Reshaping a minibinder against a retropepsin domain protein

The target was a retropepsin domain-containing protein from Candidatus Hakubella thermalkaliphila. Its site combined exposed strands with loops, notably a protruding, proline-containing stretch. Every structure and binding effect described here was computed, and none was measured.

Target sequence: MAYESKYDSDNFKPPAPIIRCSVSNPASPLKTEPVTVIGLVDSGAGITCIPLEVIRELDLKPVDVRTIYAYDGTGERKVIYSAGVHLPTSESPIIRVVGTEDDHALIGRDILNKWKLILNGPQEQLIVE

Starting minibinder, 76 residues: DQRFYLKLGGYSWTYGPSNIITLAKNFLEEYREGEIDMKSKDARKLLKTLIKMLKEIDDEEAKEKLKELEEILKEN

This is the structural model for those sequences.
């Protein structure tokens, strides 16, 4: 069954395709409650990003350090975490993520490439089939 | 590859075998530190689920953790 949602115009100008999802610590599911976040759909991101505040709240532990390249080609070393991401598409992958200073997540191509994603700009509607 | 589905507290997770072994190790550590209330339905469900899943994993560490978890089940 397809998932549908409206763009978010309260937090983003112009309105942006978002997906509300929950982030969890899959290594200690009894000790931590999943945290709901706004996930900005971002096909320009190769890897999904989770707010650092959420990483701290869930007590996610570093699993690696990688160099991540910005648009200007500069490399930056980033700490990698393993997180459970619970999507309204009924998918709950355990994936490697990086932290962000923003209060919303970026849903990257590590997730998006598994989807038939439709961004209907005129209707401000996203659909995952 | 082998996948395991865990449903707990209204959430579900998809684990591979190494994730299950890590989860079992963390459960054991948390239990022995007194951090798990074994009267909790979720704690009991997790324990029983880990035992079931570890039986399906052909790995020496999985077999070791299985035995340790089975002892906890007997105690509770």

The binder's second strand paired with the target's His86 and Ser92 through the backbone of Ser12, and presented Tyr11, Trp13 and Tyr15 to the surrounding surface. Two binder helices met the target loop running from Pro26 to Lys31. Each mutant was made from the running best, initially this design, and compared with it.

Within the binder, Y15W + E35L decreased predicted affinity. Binder Tyr15 had hydrogen-bonded to the backbone of target Pro26 and rested against Pro26 and Ile94, while binder Glu35 formed a salt bridge with target Lys31. Tryptophan lacks the hydroxyl and leucine the charge, so either could have been responsible. The mutant could not be placed reliably on the target.

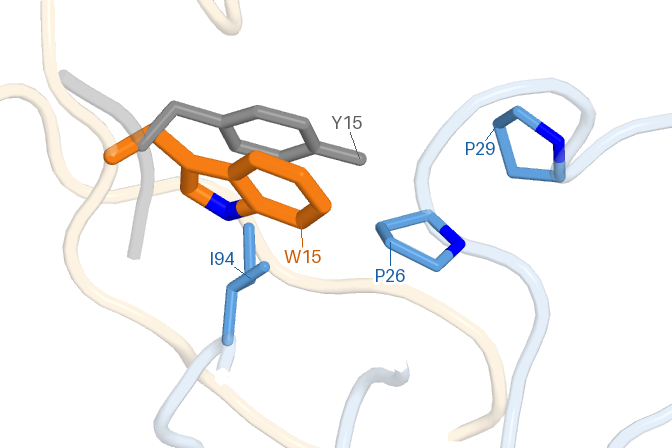
Y15W, overlaid on the earlier pose near Pro26, Pro29 and Ile94, with the old side chain gray, the new one orange and target residues blue. Throughout, dashed lines are the polar contacts of just the one model drawn; the description keeps to bonds found in a majority of the models.

In the L46N mutant, predicted recognition was poorer than in the running best. Leu46, on the binder's second helix, had lain against target Leu30. No dependable complex emerged, plausibly because a polar amide makes a poor partner for leucine.

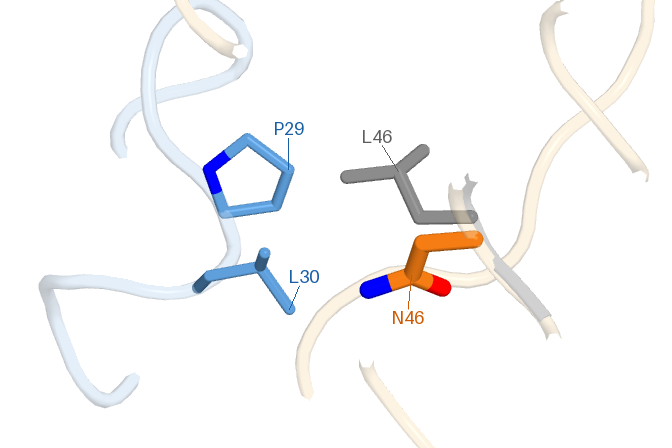
L46N, overlaid on the earlier pose near target Pro29 and Leu30.

The computed verdict on L23F + A43L was detrimental. Leu23, on the binder's first helix, had fitted against target Ala27 and Pro29, and Ala43, on the second, had just grazed target Leu30. Both mutations added bulk and may have crowded the loop, but the binding position became uncertain and neither could be singled out.

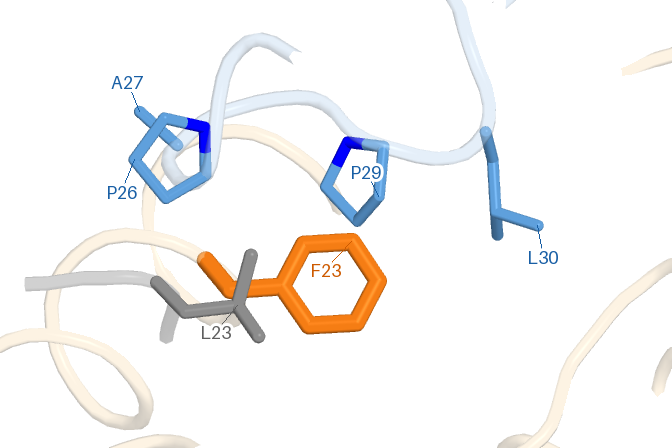
L23F beside target Pro26, Ala27, Pro29 and Leu30.

When W13Y went into the binder, predicted affinity rose sharply. Trp13, on the second strand, had hydrogen-bonded to target Ser24 and His86 and packed against them and against Pro26 and Pro29. Tyrosine kept only the packing with Pro26 and His86, and binder Glu30 drew away from target Lys31. Those losses did not explain the gain, though the smaller ring may have seated more comfortably. This mutant became the running best.

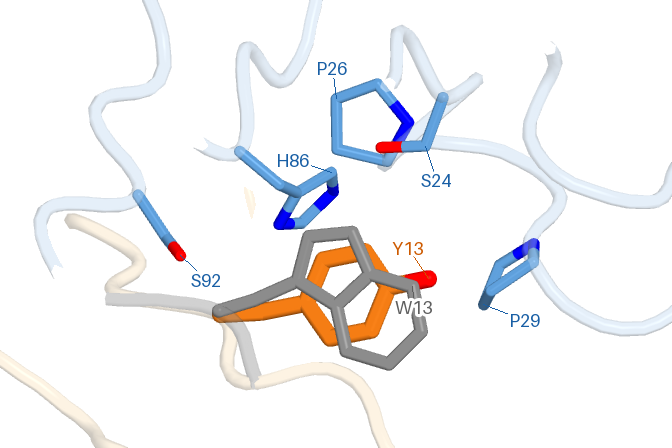
W13Y among target Ser24, Pro26, Pro29, His86 and Ser92.

The T14I mutant was predicted to bind about as tightly as the running best. Next along the strand, threonine had only brushed target Ile94. Isoleucine leaned on target Glu91 and Pro93 instead, and binder Asn19 settled against Ile94. The added contact brought no clear benefit, and threonine stayed.

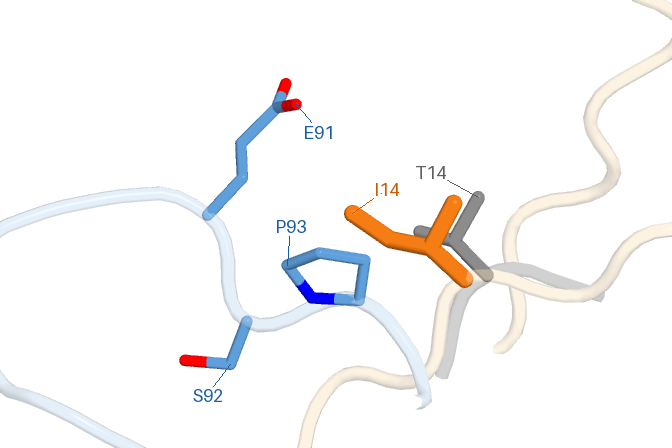
T14I beside target Glu91, Ser92 and Pro93.

D42R left the binder's predicted affinity essentially unaltered. On the second helix, aspartate had scarcely reached target Leu30, whereas the longer, positive arginine lay against it and formed a salt bridge with target Glu33. Binder Glu35 meanwhile lost its bridge to target Lys31, so one ion pair may simply have replaced another. The running best stood.

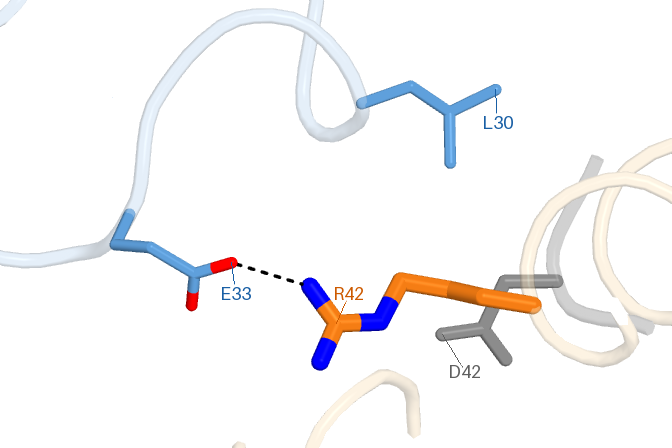
D42R beside target Leu30 and Glu33.

With Y13F, modelled recognition fell below that of the running best. Phenylalanine kept the packing against target Pro26 and His86 and added Pro29, while binder Glu30 returned to target Lys31. The mutation removed only a hydroxyl, which had shown no hydrogen bond to the target. Together with the tryptophan result, this suggested a preference for a single ring with a polar tip, for reasons the contacts did not reveal.

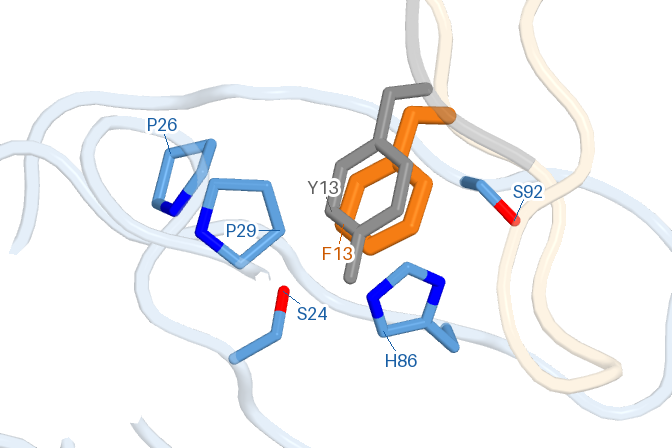
Y13F among target Ser24, Pro26, Pro29, His86 and Ser92.

For L46F, the predicted effect was strongly detrimental. The binder leucine that had met target Leu30 became a broad, rigid ring, and no trustworthy complex was found. Since asparagine had also fared worse, this position seemed to need both hydrophobic character and a leucine-like shape.

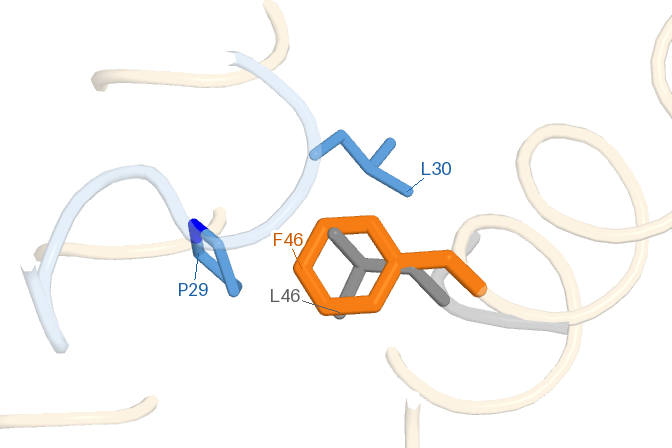
L46F beside target Pro29 and Leu30.

When L50I was introduced, predicted affinity held. Neither side chain at this second-helix position made lasting contact with the target. Binder Asn19 gained packing with target Ile94, and binder Leu46 with target Pro29, but these indirect shifts did not displace the running best.

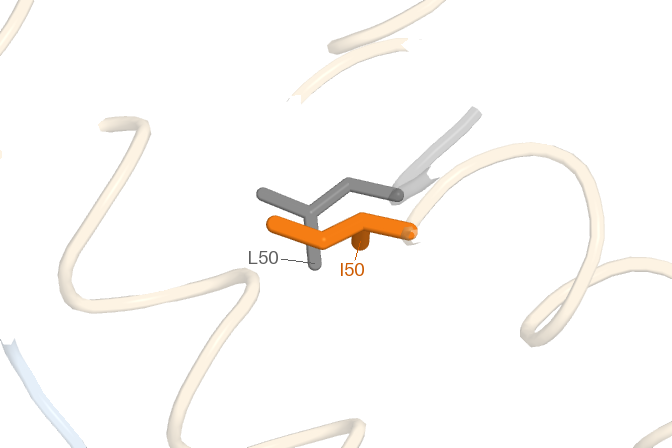
L50I, with no target residue close enough to draw.

The Y11R mutant was expected to bind far less tightly than the running best. On the binder's second strand, tyrosine had spread across target Ser22, Pro34 and His86, while arginine retained only Pro34. Aromatic faces pack well against proline and histidine rings, and a flexible, charged chain was probably a poor substitute.

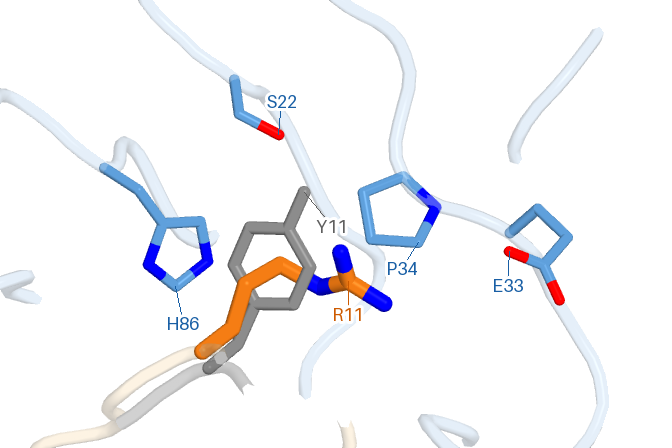
Y11R among target Ser22, Glu33, Pro34 and His86.

Within the binder, D42R + M53F increased predicted affinity. Arg42 again turned a glancing touch on target Leu30 into packing and bridged to target Glu33, while binder Glu35 again lost target Lys31. Position 53, also on the second helix, had no stable target contact before or after. Because D42R alone had been neutral, the gain pointed to Phe53, by itself or with Arg42, perhaps through packing inside the binder. Both mutations entered the running best.

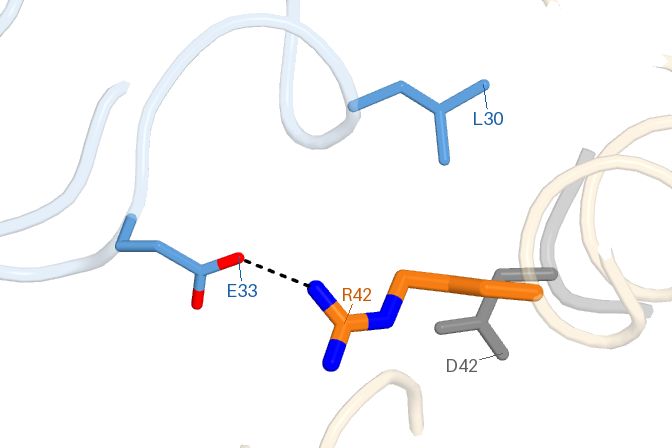
D42R, from the double mutant, beside target Leu30 and Glu33.

In the N19M mutant, predicted recognition improved over the running best. Asparagine, on the binder's first helix, had only skimmed target Ile94. Methionine reached target Ala27, Ser82 and Ile94, all lightly, and binder Ser12 lost its backbone hydrogen bond to target Ser92. A nonpolar chain may have suited this partly hydrophobic patch, although such faint contacts were thin evidence. The mutation was carried forward.

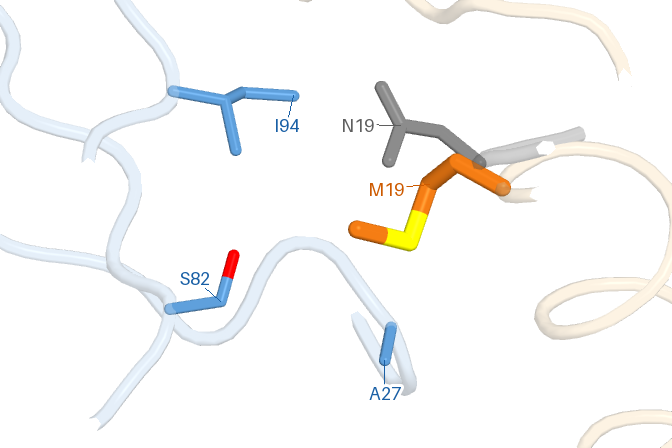
N19M near target Ala27, Ser82 and Ile94.

The computed verdict on E30D was severely detrimental. Glutamate, on the binder's first helix, had hydrogen-bonded to target Ser28. Aspartate, shorter by one carbon, lost that bond and instead packed and formed a salt bridge with target Lys31, which also regained its bridge to binder Glu35. Reaching Ser28 apparently mattered more than pairing charges with the lysine.

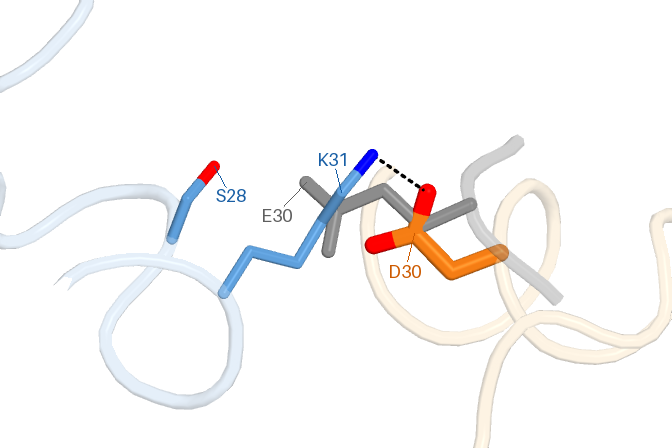
E30D beside target Ser28 and Lys31.

When Y5H was put into the binder, predicted affinity stayed level. Neither ring at this first-strand position engaged the target persistently, consistent with a residue outside the interface. Tyrosine was retained.

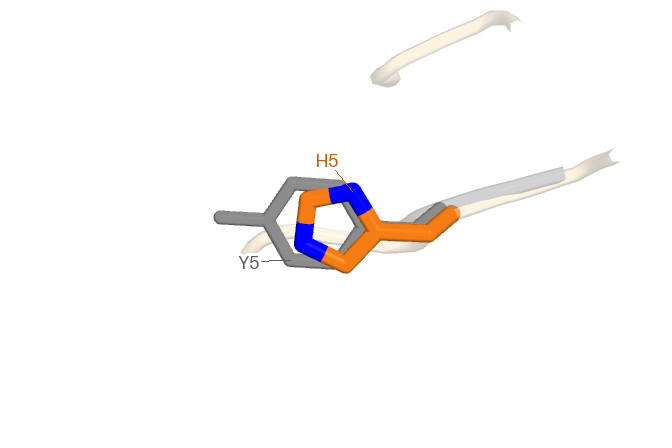
Y5H, with no target residue near enough to show.

The L28V mutant was modelled as binding about as well as the running best. This residue on the binder's first helix made no sustained target contact as either leucine or the smaller valine, and the mutation was not kept.

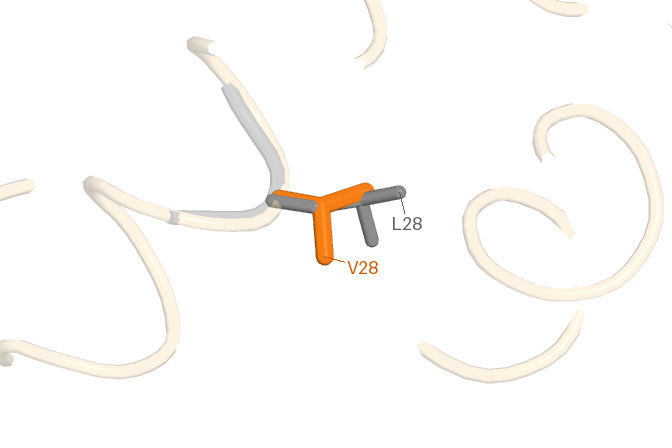
L28V, with no target residue within drawing range.

L50I, tried on the updated running best, again made no real difference to predicted affinity. The position still lacked steady contact with the target. Binder Leu46 once more picked up target Pro29 without evident benefit, so Leu50 remained.

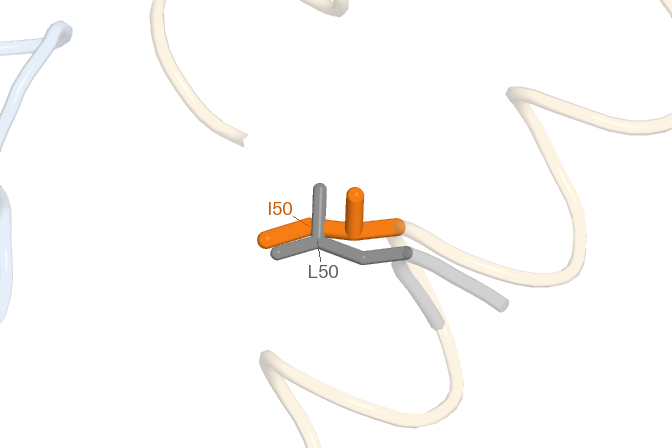
L50I in the updated binder, with no target residue close enough to draw.

In the Y15S mutant, predicted recognition was far poorer than in the running best, and the binder had no well-defined placement. Serine kept a hydroxyl but lacked the ring that had covered target Pro26 and Ile94, and was probably too short to reach the Pro26 backbone. This single mutation showed how much the prediction depended on binder Tyr15.

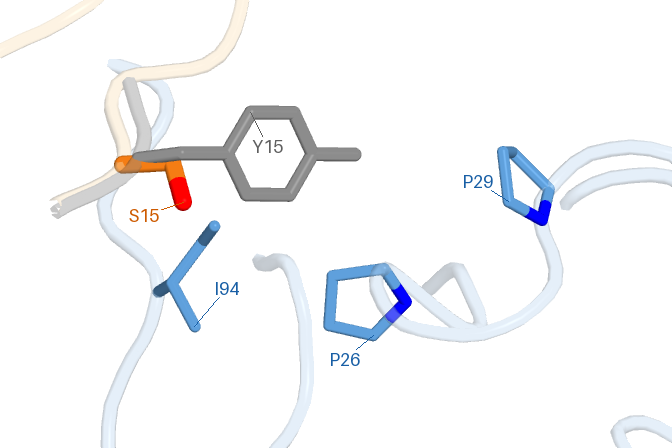
Y15S, overlaid on the earlier pose near target Pro26, Pro29 and Ile94.

The predicted effect of Y15E + E35Y was heavily detrimental, with no reliable complex to inspect. Glutamate removed the binder's ring and hydrogen-bond donor at target Pro26 and brought charge toward Ile94. Binder Glu35, in a loop, had by then only a marginal contact with target Lys31. The serine result made position 15 the likelier cause, though these mutations were not separated.

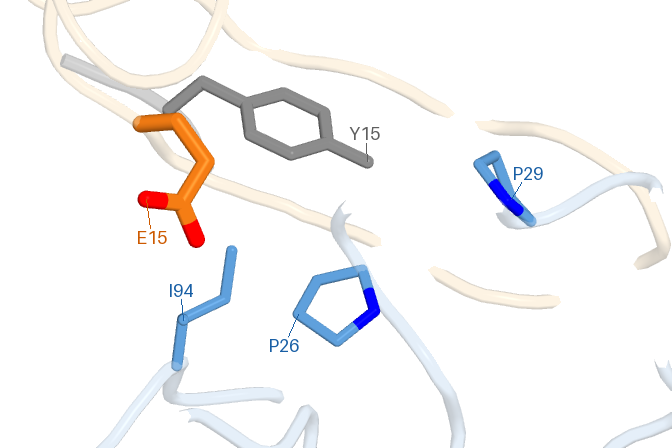
Y15E, overlaid on the earlier pose near target Pro26, Pro29 and Ile94.

When M19L went into the binder, predicted affinity held steady. Leucine exchanged methionine's light touches on target Ala27, Ser82 and Ile94 for firmer packing against Pro26 and Ile94, and binder Arg42 packed against target Leu30. The tie fitted a general preference for a nonpolar side chain here. Methionine was kept.

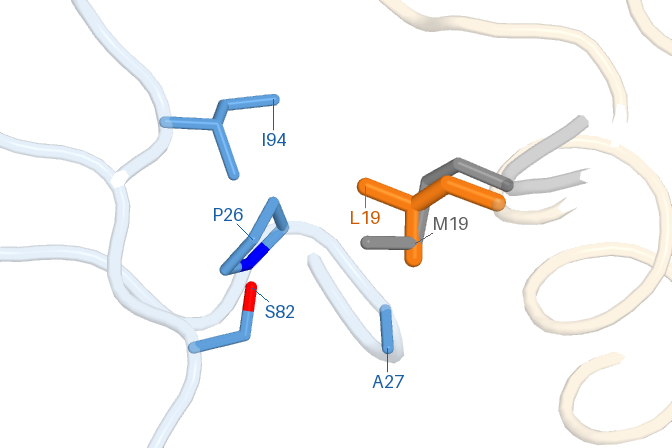
M19L near target Pro26, Ala27, Ser82 and Ile94.

The best design overall therefore carried W13Y + N19M + D42R + M53F. It was predicted to bind far better than the starting design, with a confidently modelled interface.

Final sequence: DQRFYLKLGGYSYTYGPSMIITLAKNFLEEYREGEIDMKSKRARKLLKTLIKFLKEIDDEEAKEKLKELEEILKEN

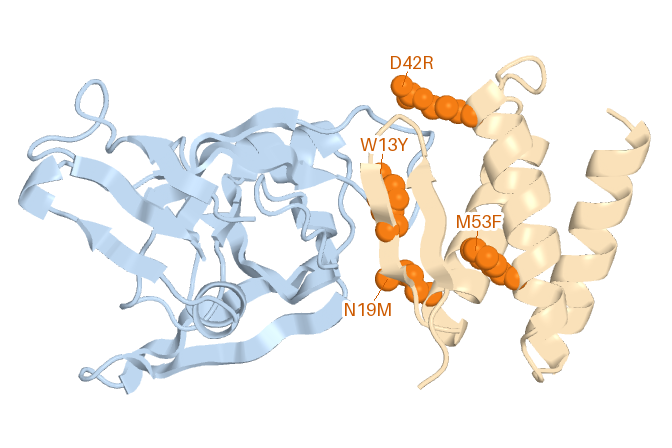
The final complex, with the target pale blue, the binder pale orange and side chains that differ from the start as orange spheres.

So what did this target want? The predictions favored a strand paired to target His86 through the backbone of binder Ser12 and bearing tyrosines. Binder Tyr11 covered target Ser22, Pro34 and His86, Tyr13 sat against Pro26 and His86, and Tyr15 packed against Pro26 and Ile94 while hydrogen-bonding to the Pro26 backbone. They disfavored arginine at binder position 11, tryptophan or phenylalanine at 13, and serine at 15.

Around the target's loop, the predictions favored close hydrophobic packing with well-placed polar bonds. Binder Leu46 met target Leu30, and both asparagine and phenylalanine fared worse in its place. Binder position 30 called for glutamate, long enough to reach target Ser28. The final model also placed binder Phe27 and Ile36 against target Leu30, Leu8 and Leu23 against Pro29, and Asn26 in a hydrogen bond with the Ala27 backbone, though none of these was tested alone.

At the edge, the predictions favored methionine or leucine at binder position 19, and Arg42 together with Phe53. They gave little reason to chase contacts for their own sake: new salt bridges did not reliably help, and the one large predicted gain came from a side chain that touched less of the target.